# Shaping a Minibinder for Biotin Synthase

A lysine on a helix of bacterial biotin synthase, the target, played a double role at this site. Hydrophobic side chains of a 70-residue minibinder lay against it, while binder glutamates paired with its positive charge.

Target sequence: MQFHWLNKQNNDKLIIFFAGWSFDEQPFKFLACDNYDVLIMYDYTSLDCEIEDFSQYREINLIAWSMGVFTAYLLKDNLPKFNKKIAINGTPLPVDDKYGIPTKSFLLTLRHAKTGLEGKFYQNIFDKPEEFEKYTKTPVTRSIENRENELKSLYTQIKNTTINYVHFYDKAYISKFDKIIPTKNQINFWQNNAKIEILESGHFPYYNFKSWKEILCK

Starting binder: NALYQKLIDGTATEEELRQAFQELVDSNDLSEEDRAELQESFEHMLNFVEPDGYKDVLDVMIEMVEEIQQ

Structure prediction before any mutation:
């Protein structure tokens, strides 16, 4: 697992962001950081990472997106205590016919990961063609091979883990037009587990926000 | 048949795949609920593959129909 400081300005508030599969920091640089230091965690090829000391921060918040919702949940006992914990377009059961990506669809994704990453999978992350166009100006810089290996590692971790969910996330953003994780499956999970806010967005909803603070406080 | 060869070669269009899926559904005795679930699964799988994966989508749909009819 890798990390990157999107903002490190000695603020007293921190946001830790767990990205989705295949992403890095590049597509998120447009979000204003305001009075928050912002640390992105990404690349789940391994969940091993040297966790920094965050004791300097008066308030630490978690935002997790897509597969990051699962990985942050797995690592929760090694992470600092969070003030707010937000899930975006993901569940702690990421491959599940009722609560995540349906199993048969996920296995197709895994089998065709390379061509999917080069093709319409990335278009389908976005709701509208103009959002995909915006993405292409600040695309991820990770190699296809690294992102393909990440998905294989994630599948191994999912298969080897039984999740008995214990309350952790406070709020879930669920995109109405999510083509990756069916909106109904996300609602099935979150309706009994967190406060829900529905977004008029696709799987990548971040162009509808101006700042990390807006995501945290909306 | 010619469509099956296009699926193997990765040259089938999305429209041709949709026709093959519709023929699969129509040639089996399926409830309206099962038809709706198969359609939803088919549409979702199309979000993840390029034409070289269309045969695999159809093979998965055939498997799902067989499972329903057991």
């Amino acid at each position: 697992m890798q990390f990157h400081w999107l903002n490190k300005q000695n603020n007293d508030k921190l946001i830790i962001f767990f990205a989705g599969w295949s992403f890095d920091e590049q597509p998120f640089k447009f979000l204003a950081c305001d009075n928050y230091d912002v640390l992105i965690m990404y690349d789940y090829t391994s969940l091993d990472c040297e966790i920094e000391d965050f004791s300097q921060y008066r308030e630490i918040n978690l935002i997790a997106w897509s597969m990051g919702v699962f990985t942050a949940y797995l690592l929760k006992d090694n992470l600092p205590k969070f003030n707010k914990k937000i899930a975006i377009n993901g569940t702690p059961l990421p491959v599940d016919d009722k609560y995540g990506i349906p199993t048969k669809s996920f296995l197709l994704t895994l089998r065709h990961a390379k061509t999917g990453l080069e093709g319409k999978f990335y278009q389908n992350i976005f709701d509208k063609p103009e959002e995909f166009e915006k993405y292409t100006k600040t695309p991820v810089t990770r190699s296809i091979e690294n992102r393909e290996n990440e998905l294989k590692s994630l599948y191994t971790q999912i298969k080897n883990t039984t999740i008995n969910y214990v309350h952790f996330y406070d709020k879930a953003y669920i995109s109405k037009f999510d083509k990756i994780i069916p909106t109904k499956n996300q609602i099935n999970f979150w309706q009994n587990n967190a406060k829900i806010e529905i977004l008029e967005s696709g799987h990548f909803p971040y162009y509808n926000f101006k700042s990390w603070k807006e995501i945290l406080c909306k | 048949n010619a469509l099956y060869q296009k699926l193997i070669d990765g040259t089938a269009t999305e429209e041709e795949l949709r026709q093959a899926f519709q023929e699969l559904v129509d040639s089996n005795d399926l409830s309206e609920e099962d038809r709706a679930e198969l359609q939803e699964s088919f549409e979702h799988m199309l979000n993840f593959v390029e034409p070289d994966g269309y045969k695999d989508v159809l093979d998965v749909m055939i498997e799902m129909v067989e499972e329903i009819q057991q």

All structures and shifts in binding described here were computed from predicted interfaces, not measured.

That lysine, K104, met V60, E63, M64 and E67 of the binder's fourth helix. Most other contacts came from binder residues 44 to 50, spanning the end of the third helix and the following loop.

## Design 1: K55→P

The K55→P variant's affinity was estimated to be lower than that of the starting binder. Neither residue made steady contact with the target, so contacts did not explain the loss. Proline lacks a backbone amide hydrogen and may have disturbed the fourth helix.

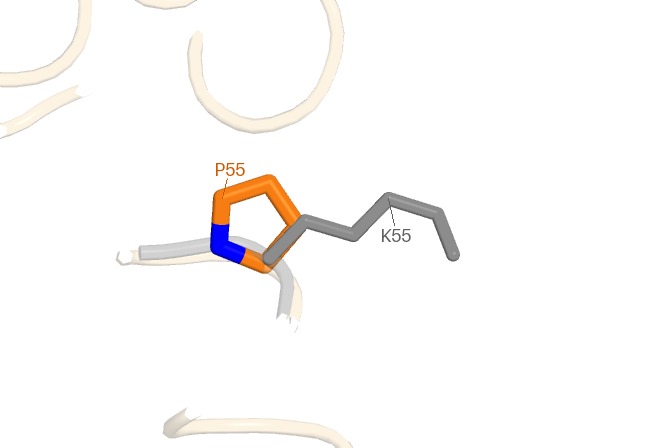
K55→P, with the old side chain gray and the new one orange; target residues, blue in other close-ups, are too distant to appear. Only one of the repeated predictions is pictured each time, with dashes for its possible hydrogen bonds; the description keeps to bonds found in a majority of the models.

## Design 2: F48→M

With F48→M, the binder was predicted to bind more avidly. In the third helix, phenylalanine had rested against target T109, F121 and I180. Methionine kept F121 and I180, while binder N47 lost its contacts with target K179. A flexible chain probably fitted this hydrophobic patch better than a rigid ring. The change was carried forward.

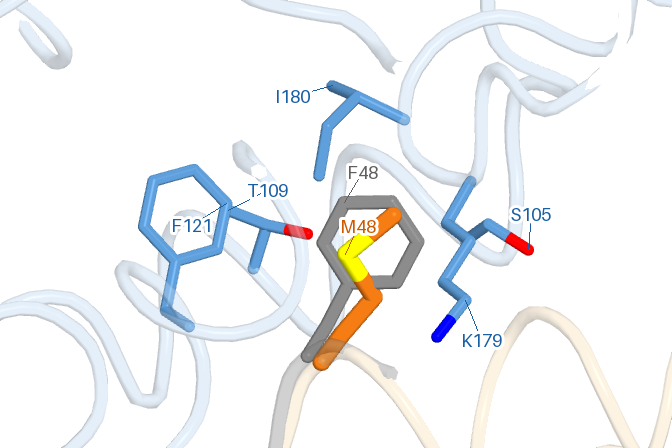
F48→M among target T109, F121 and I180.

## Design 3: N47→R

Computation for N47→R indicated essentially unaltered binding. Arginine preserved this third-helix position's backbone hydrogen bond and packing with target N124, and also lay against target K179 and bonded to its backbone. Binder M48, however, lost touch with target F121, perhaps offsetting the gain. Asparagine stayed.

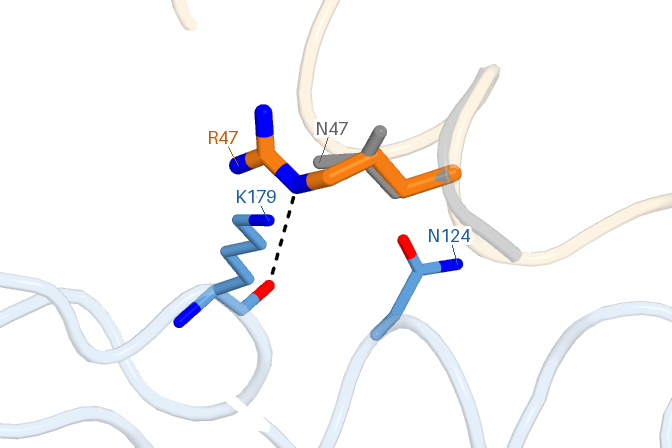
N47→R beside target N124 and K179.

## Design 4: H44→Q

Modeling suggested that, upon H44→Q, the binder lost affinity. This third-helix histidine had hydrogen-bonded to target S105 and the backbone of K179 and I180. Glutamine retained only the I180 bond, along with packing against target P182. The imidazole ring seemed better shaped to bridge the target's helix and loop.

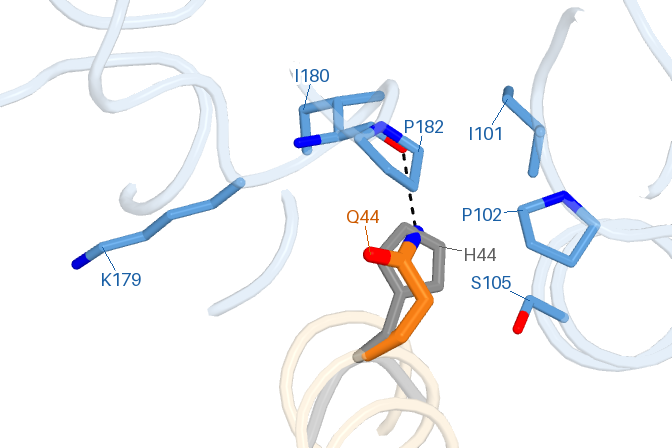
H44→Q with target S105, K179, I180 and P182.

## Design 5: D56→T

The change D56→T registered a drop in predicted affinity. Threonine, in the fourth helix, still touched target L108 and hydrogen-bonded to H112, but the salt bridge to target R111 disappeared. New contacts from binder D52 to target T115 and from binder V57 to L108 apparently could not replace the charge pair.

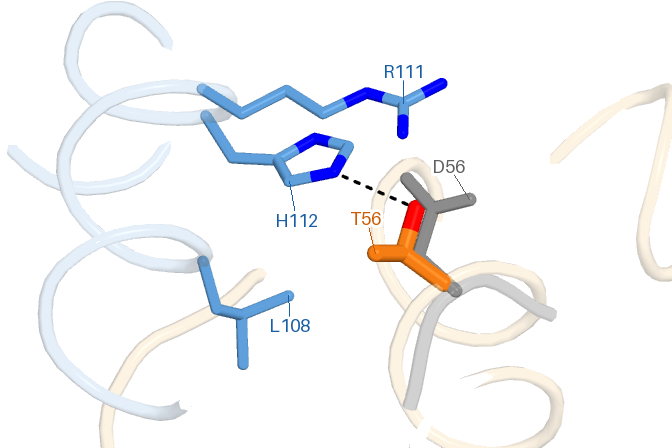
D56→T near target L108, R111 and H112.

## Design 6: D52→E

The D52→E variant's affinity was estimated to be close to that of the best design so far. Aspartate, early in the fourth helix, had only grazed target H112 and T115. The longer glutamate reached T115 and hydrogen-bonded to it, but such a bond may gain little over bonding to water. The change was not kept.

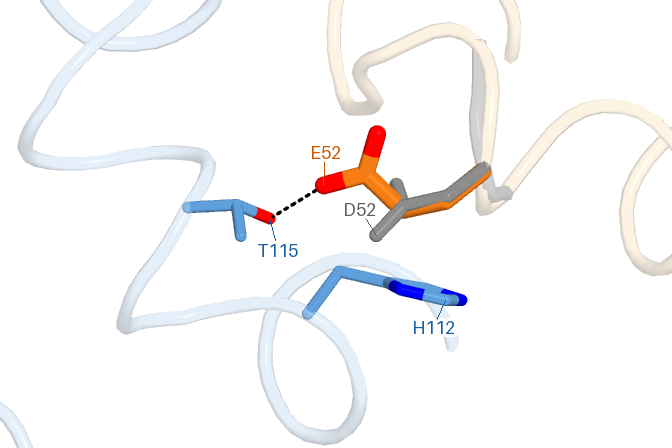
D52→E beside target H112 and T115.

## Design 7: E40→D

With E40→D, the binder was expected to bind much as before. Shortening this third-helix side chain removed its salt bridge to target K184 and left no steady contact. That charge pair therefore seemed to contribute little, although glutamate was retained.

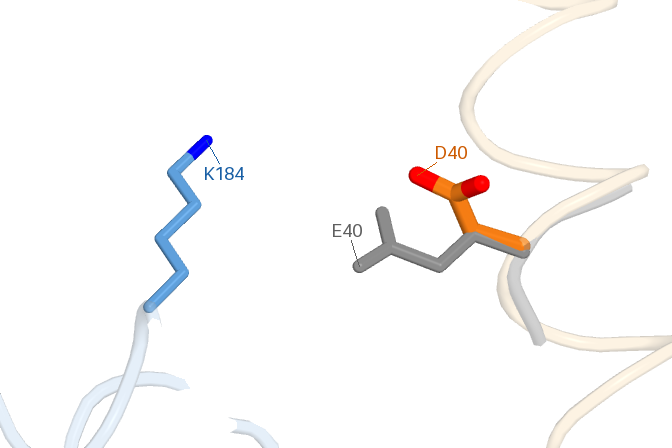
E40→D with target K184.

## Design 8: N47→Q

For N47→Q, computed binding was about the same. The backbone hydrogen bond to target N124 survived, while packing moved from N124 to target K179, and binder E50 ceased to rest on target T115 and G119. As with arginine, the tolerance suggested that this position worked mainly through its backbone. Asparagine again stayed.

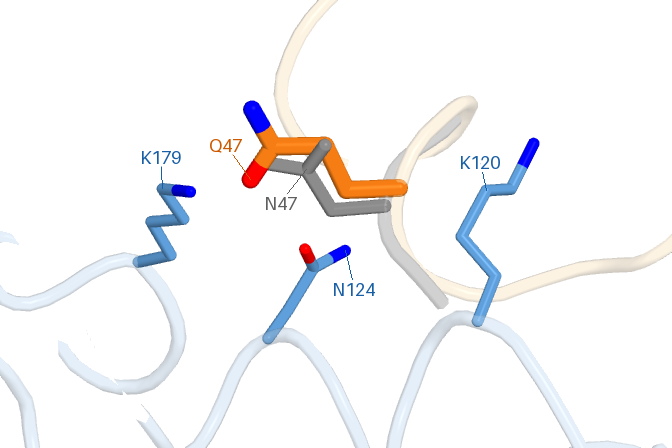
N47→Q near target K120, N124 and K179.

## Design 9: M45→Y

Modeling suggested that M45→Y cost the binder a great deal of affinity. From the third helix, tyrosine touched target K104, S105 and L108, just as methionine had, but its neighbors' contacts shifted. Binder H44 lost its bond to the target I180 backbone, and binder N47 and E50 lost packing against target N124 and T115, respectively. Although binder M48 gained target S105 and T109, the bulky ring probably pushed the helix out of its preferred seat.

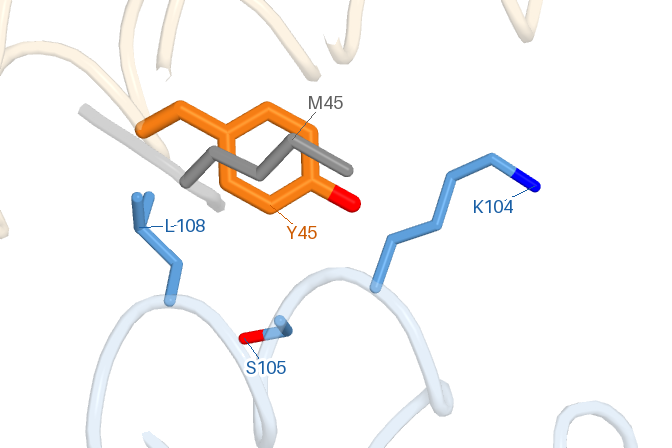
M45→Y against target K104, S105 and L108.

## Design 10: E14→S

The change E14→S left predicted affinity roughly level. Glutamate, in the second helix, had merely brushed target K120, and serine made no lasting contact. There was apparently little to lose here, and the change was not adopted.

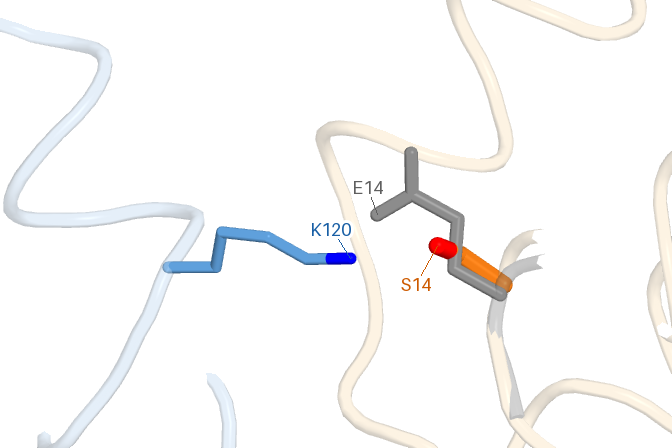
E14→S with target K120.

## Design 11: M48→Y

The M48→Y variant's affinity was estimated to be far lower than that of the best design so far. Tyrosine kept target F121, added T109 and exchanged packing against I180 for a hydrogen bond to its backbone. Binder N47 also regained its bond to the target K179 backbone. The contacts alone did not explain so large a loss, but crowding by the ring and burial of its polar hydroxyl were plausible costs.

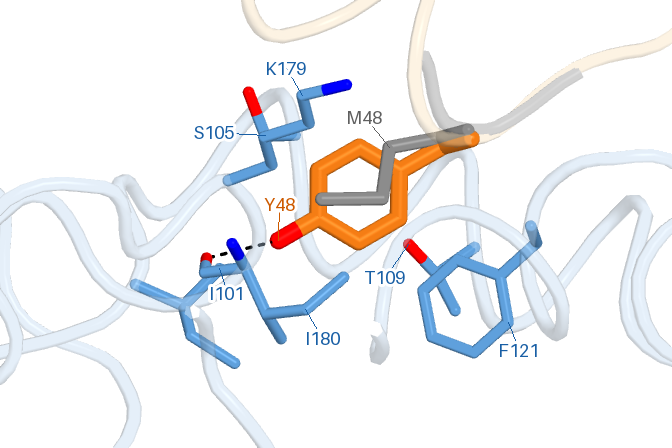
M48→Y among target T109, F121, K179 and I180.

## Design 12: D52→Q

With D52→Q, the binder was predicted to hold the target about as before. Glutamine only skimmed target H112, whereas aspartate had also grazed T115. Together with D52→E, this suggested that neither length nor charge mattered much here. Aspartate remained.

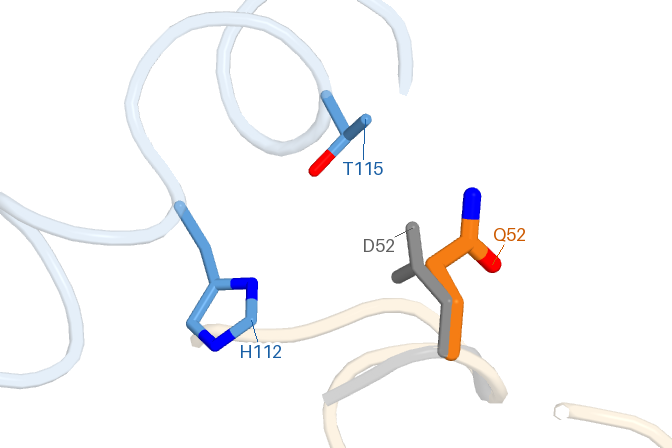
D52→Q beside target H112 and T115.

## Design 13: M45→S

Computation for M45→S gave weaker binding. Serine formed a hydrogen bond to target S105 but gave up methionine's packing against K104, S105 and L108. Elsewhere, binder N47 lost packing against target N124, while binder E50 and D52 gained it against target K120 and T115. A small polar group apparently could not substitute for a long nonpolar chain.

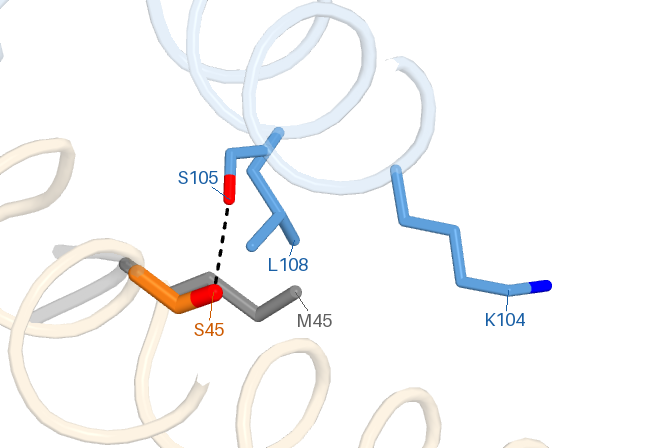
M45→S with target K104, S105 and L108.

## Design 14: H44→F

Modeling suggested that affinity fell upon H44→F. Phenylalanine lay along the target loop from K179 to P182, and binder M48 gained target T109, but all of histidine's hydrogen bonds vanished. Considered alongside glutamine, this implied that the position depended on well-placed polar atoms, which a purely hydrophobic ring could not supply.

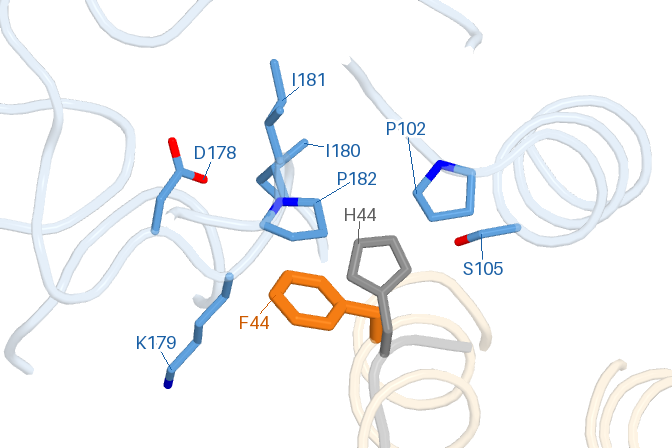
H44→F near target S105, K179, I180, I181 and P182.

## Design 15: D56→N

The change D56→N moved predicted affinity down. Asparagine kept the hydrogen bond to target H112 but lost the R111 salt bridge and the L108 contact. Because it is nearly the size of aspartate, and threonine had lost the same bridge, the missing negative charge was the likeliest common cause.

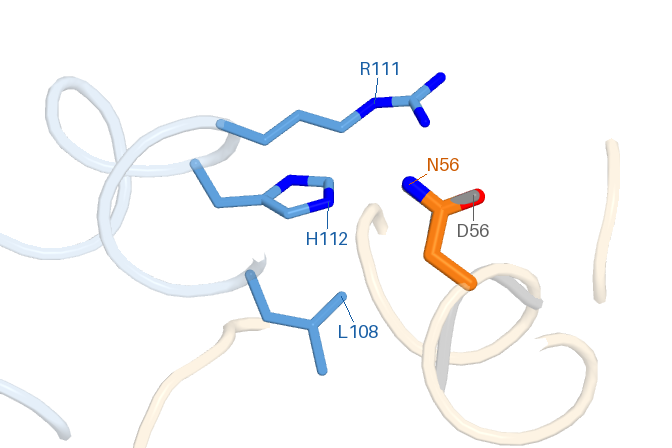
D56→N near target L108, R111 and H112.

## Design 16: E50→I

The E50→I variant's affinity was estimated to be far below that of the best design so far. From the binder's loop, glutamate had touched target T115 and G119 and hydrogen-bonded to the K120 backbone. Isoleucine kept only T115. Its branched hydrocarbon side chain probably left that stretch of target backbone without a polar partner.

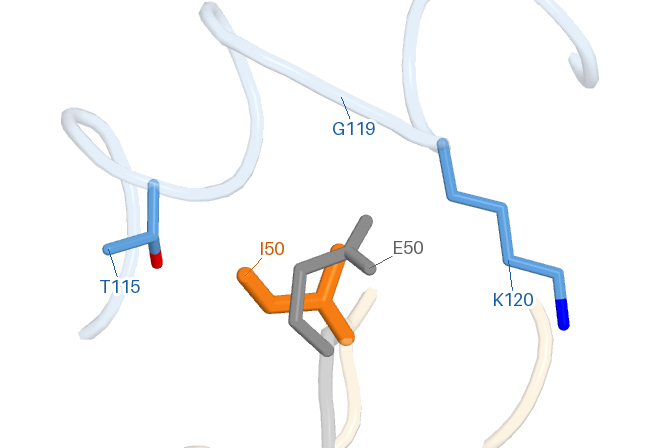
E50→I beside target T115, G119 and K120.

## Design 17: E50→D

With E50→D, the binder was predicted to bind more tightly. Aspartate preserved the contact with target G119 and the bond to the K120 backbone, and nestled against K120 in place of T115. Binder H44 gained target P102, while binder N47 lost packing against target N124. The shorter chain may have made the same bond with less flexibility to surrender. The change was kept.

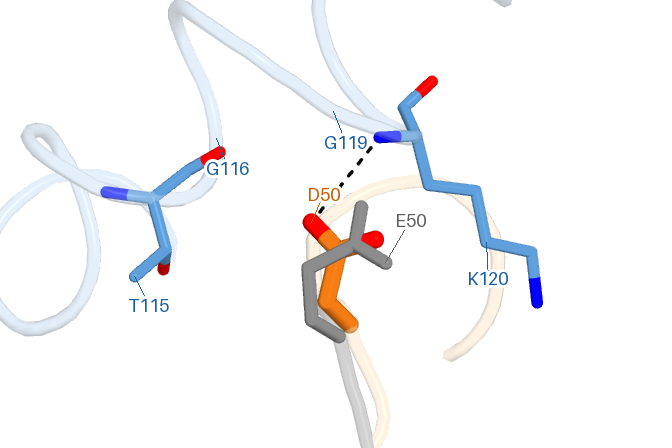
E50→D beside target T115, G116, G119 and K120.

## What the target asked of a binder

The best design overall carried F48→M/E50→D. It was predicted to bind far better than the starting binder, and its interface was modeled with confidence.

Final binder: NALYQKLIDGTATEEELRQAFQELVDSNDLSEEDRAELQESFEHMLNMVDPDGYKDVLDVMIEMVEEIQQ

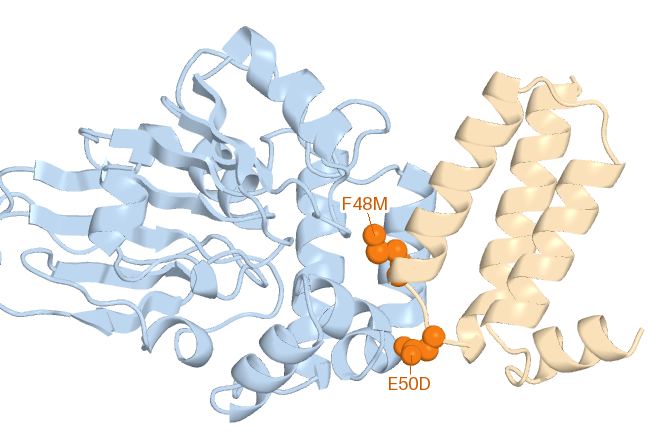
The final complex, with the target pale blue, the binder pale orange and the F48→M/E50→D side chains as orange spheres.

The predictions favored an interface carried by binder positions 44, 45, 48, 50 and 56. Histidine suited 44, linking target S105 to the backbone around I180. Flexible, hydrophobic methionine suited both 45, against target K104, S105 and L108, and 48, against target F121 and I180. Aspartate was preferred at 50, bonding to the target K120 backbone, and at 56, pairing with target R111. The fourth-helix residues surrounding target K104 kept their contacts but were never varied, while binder positions 14, 40, 47 and 52 tolerated the changes tried.

The predictions disfavored tyrosine at 45 or 48 and isoleucine at 50 most strongly. They also argued against shrinking 45, sacrificing hydrogen bonds at 44, neutralizing 56 or placing proline at 55. Overall, they favored side chains matched to the local shape and polarity over those that simply added contacts.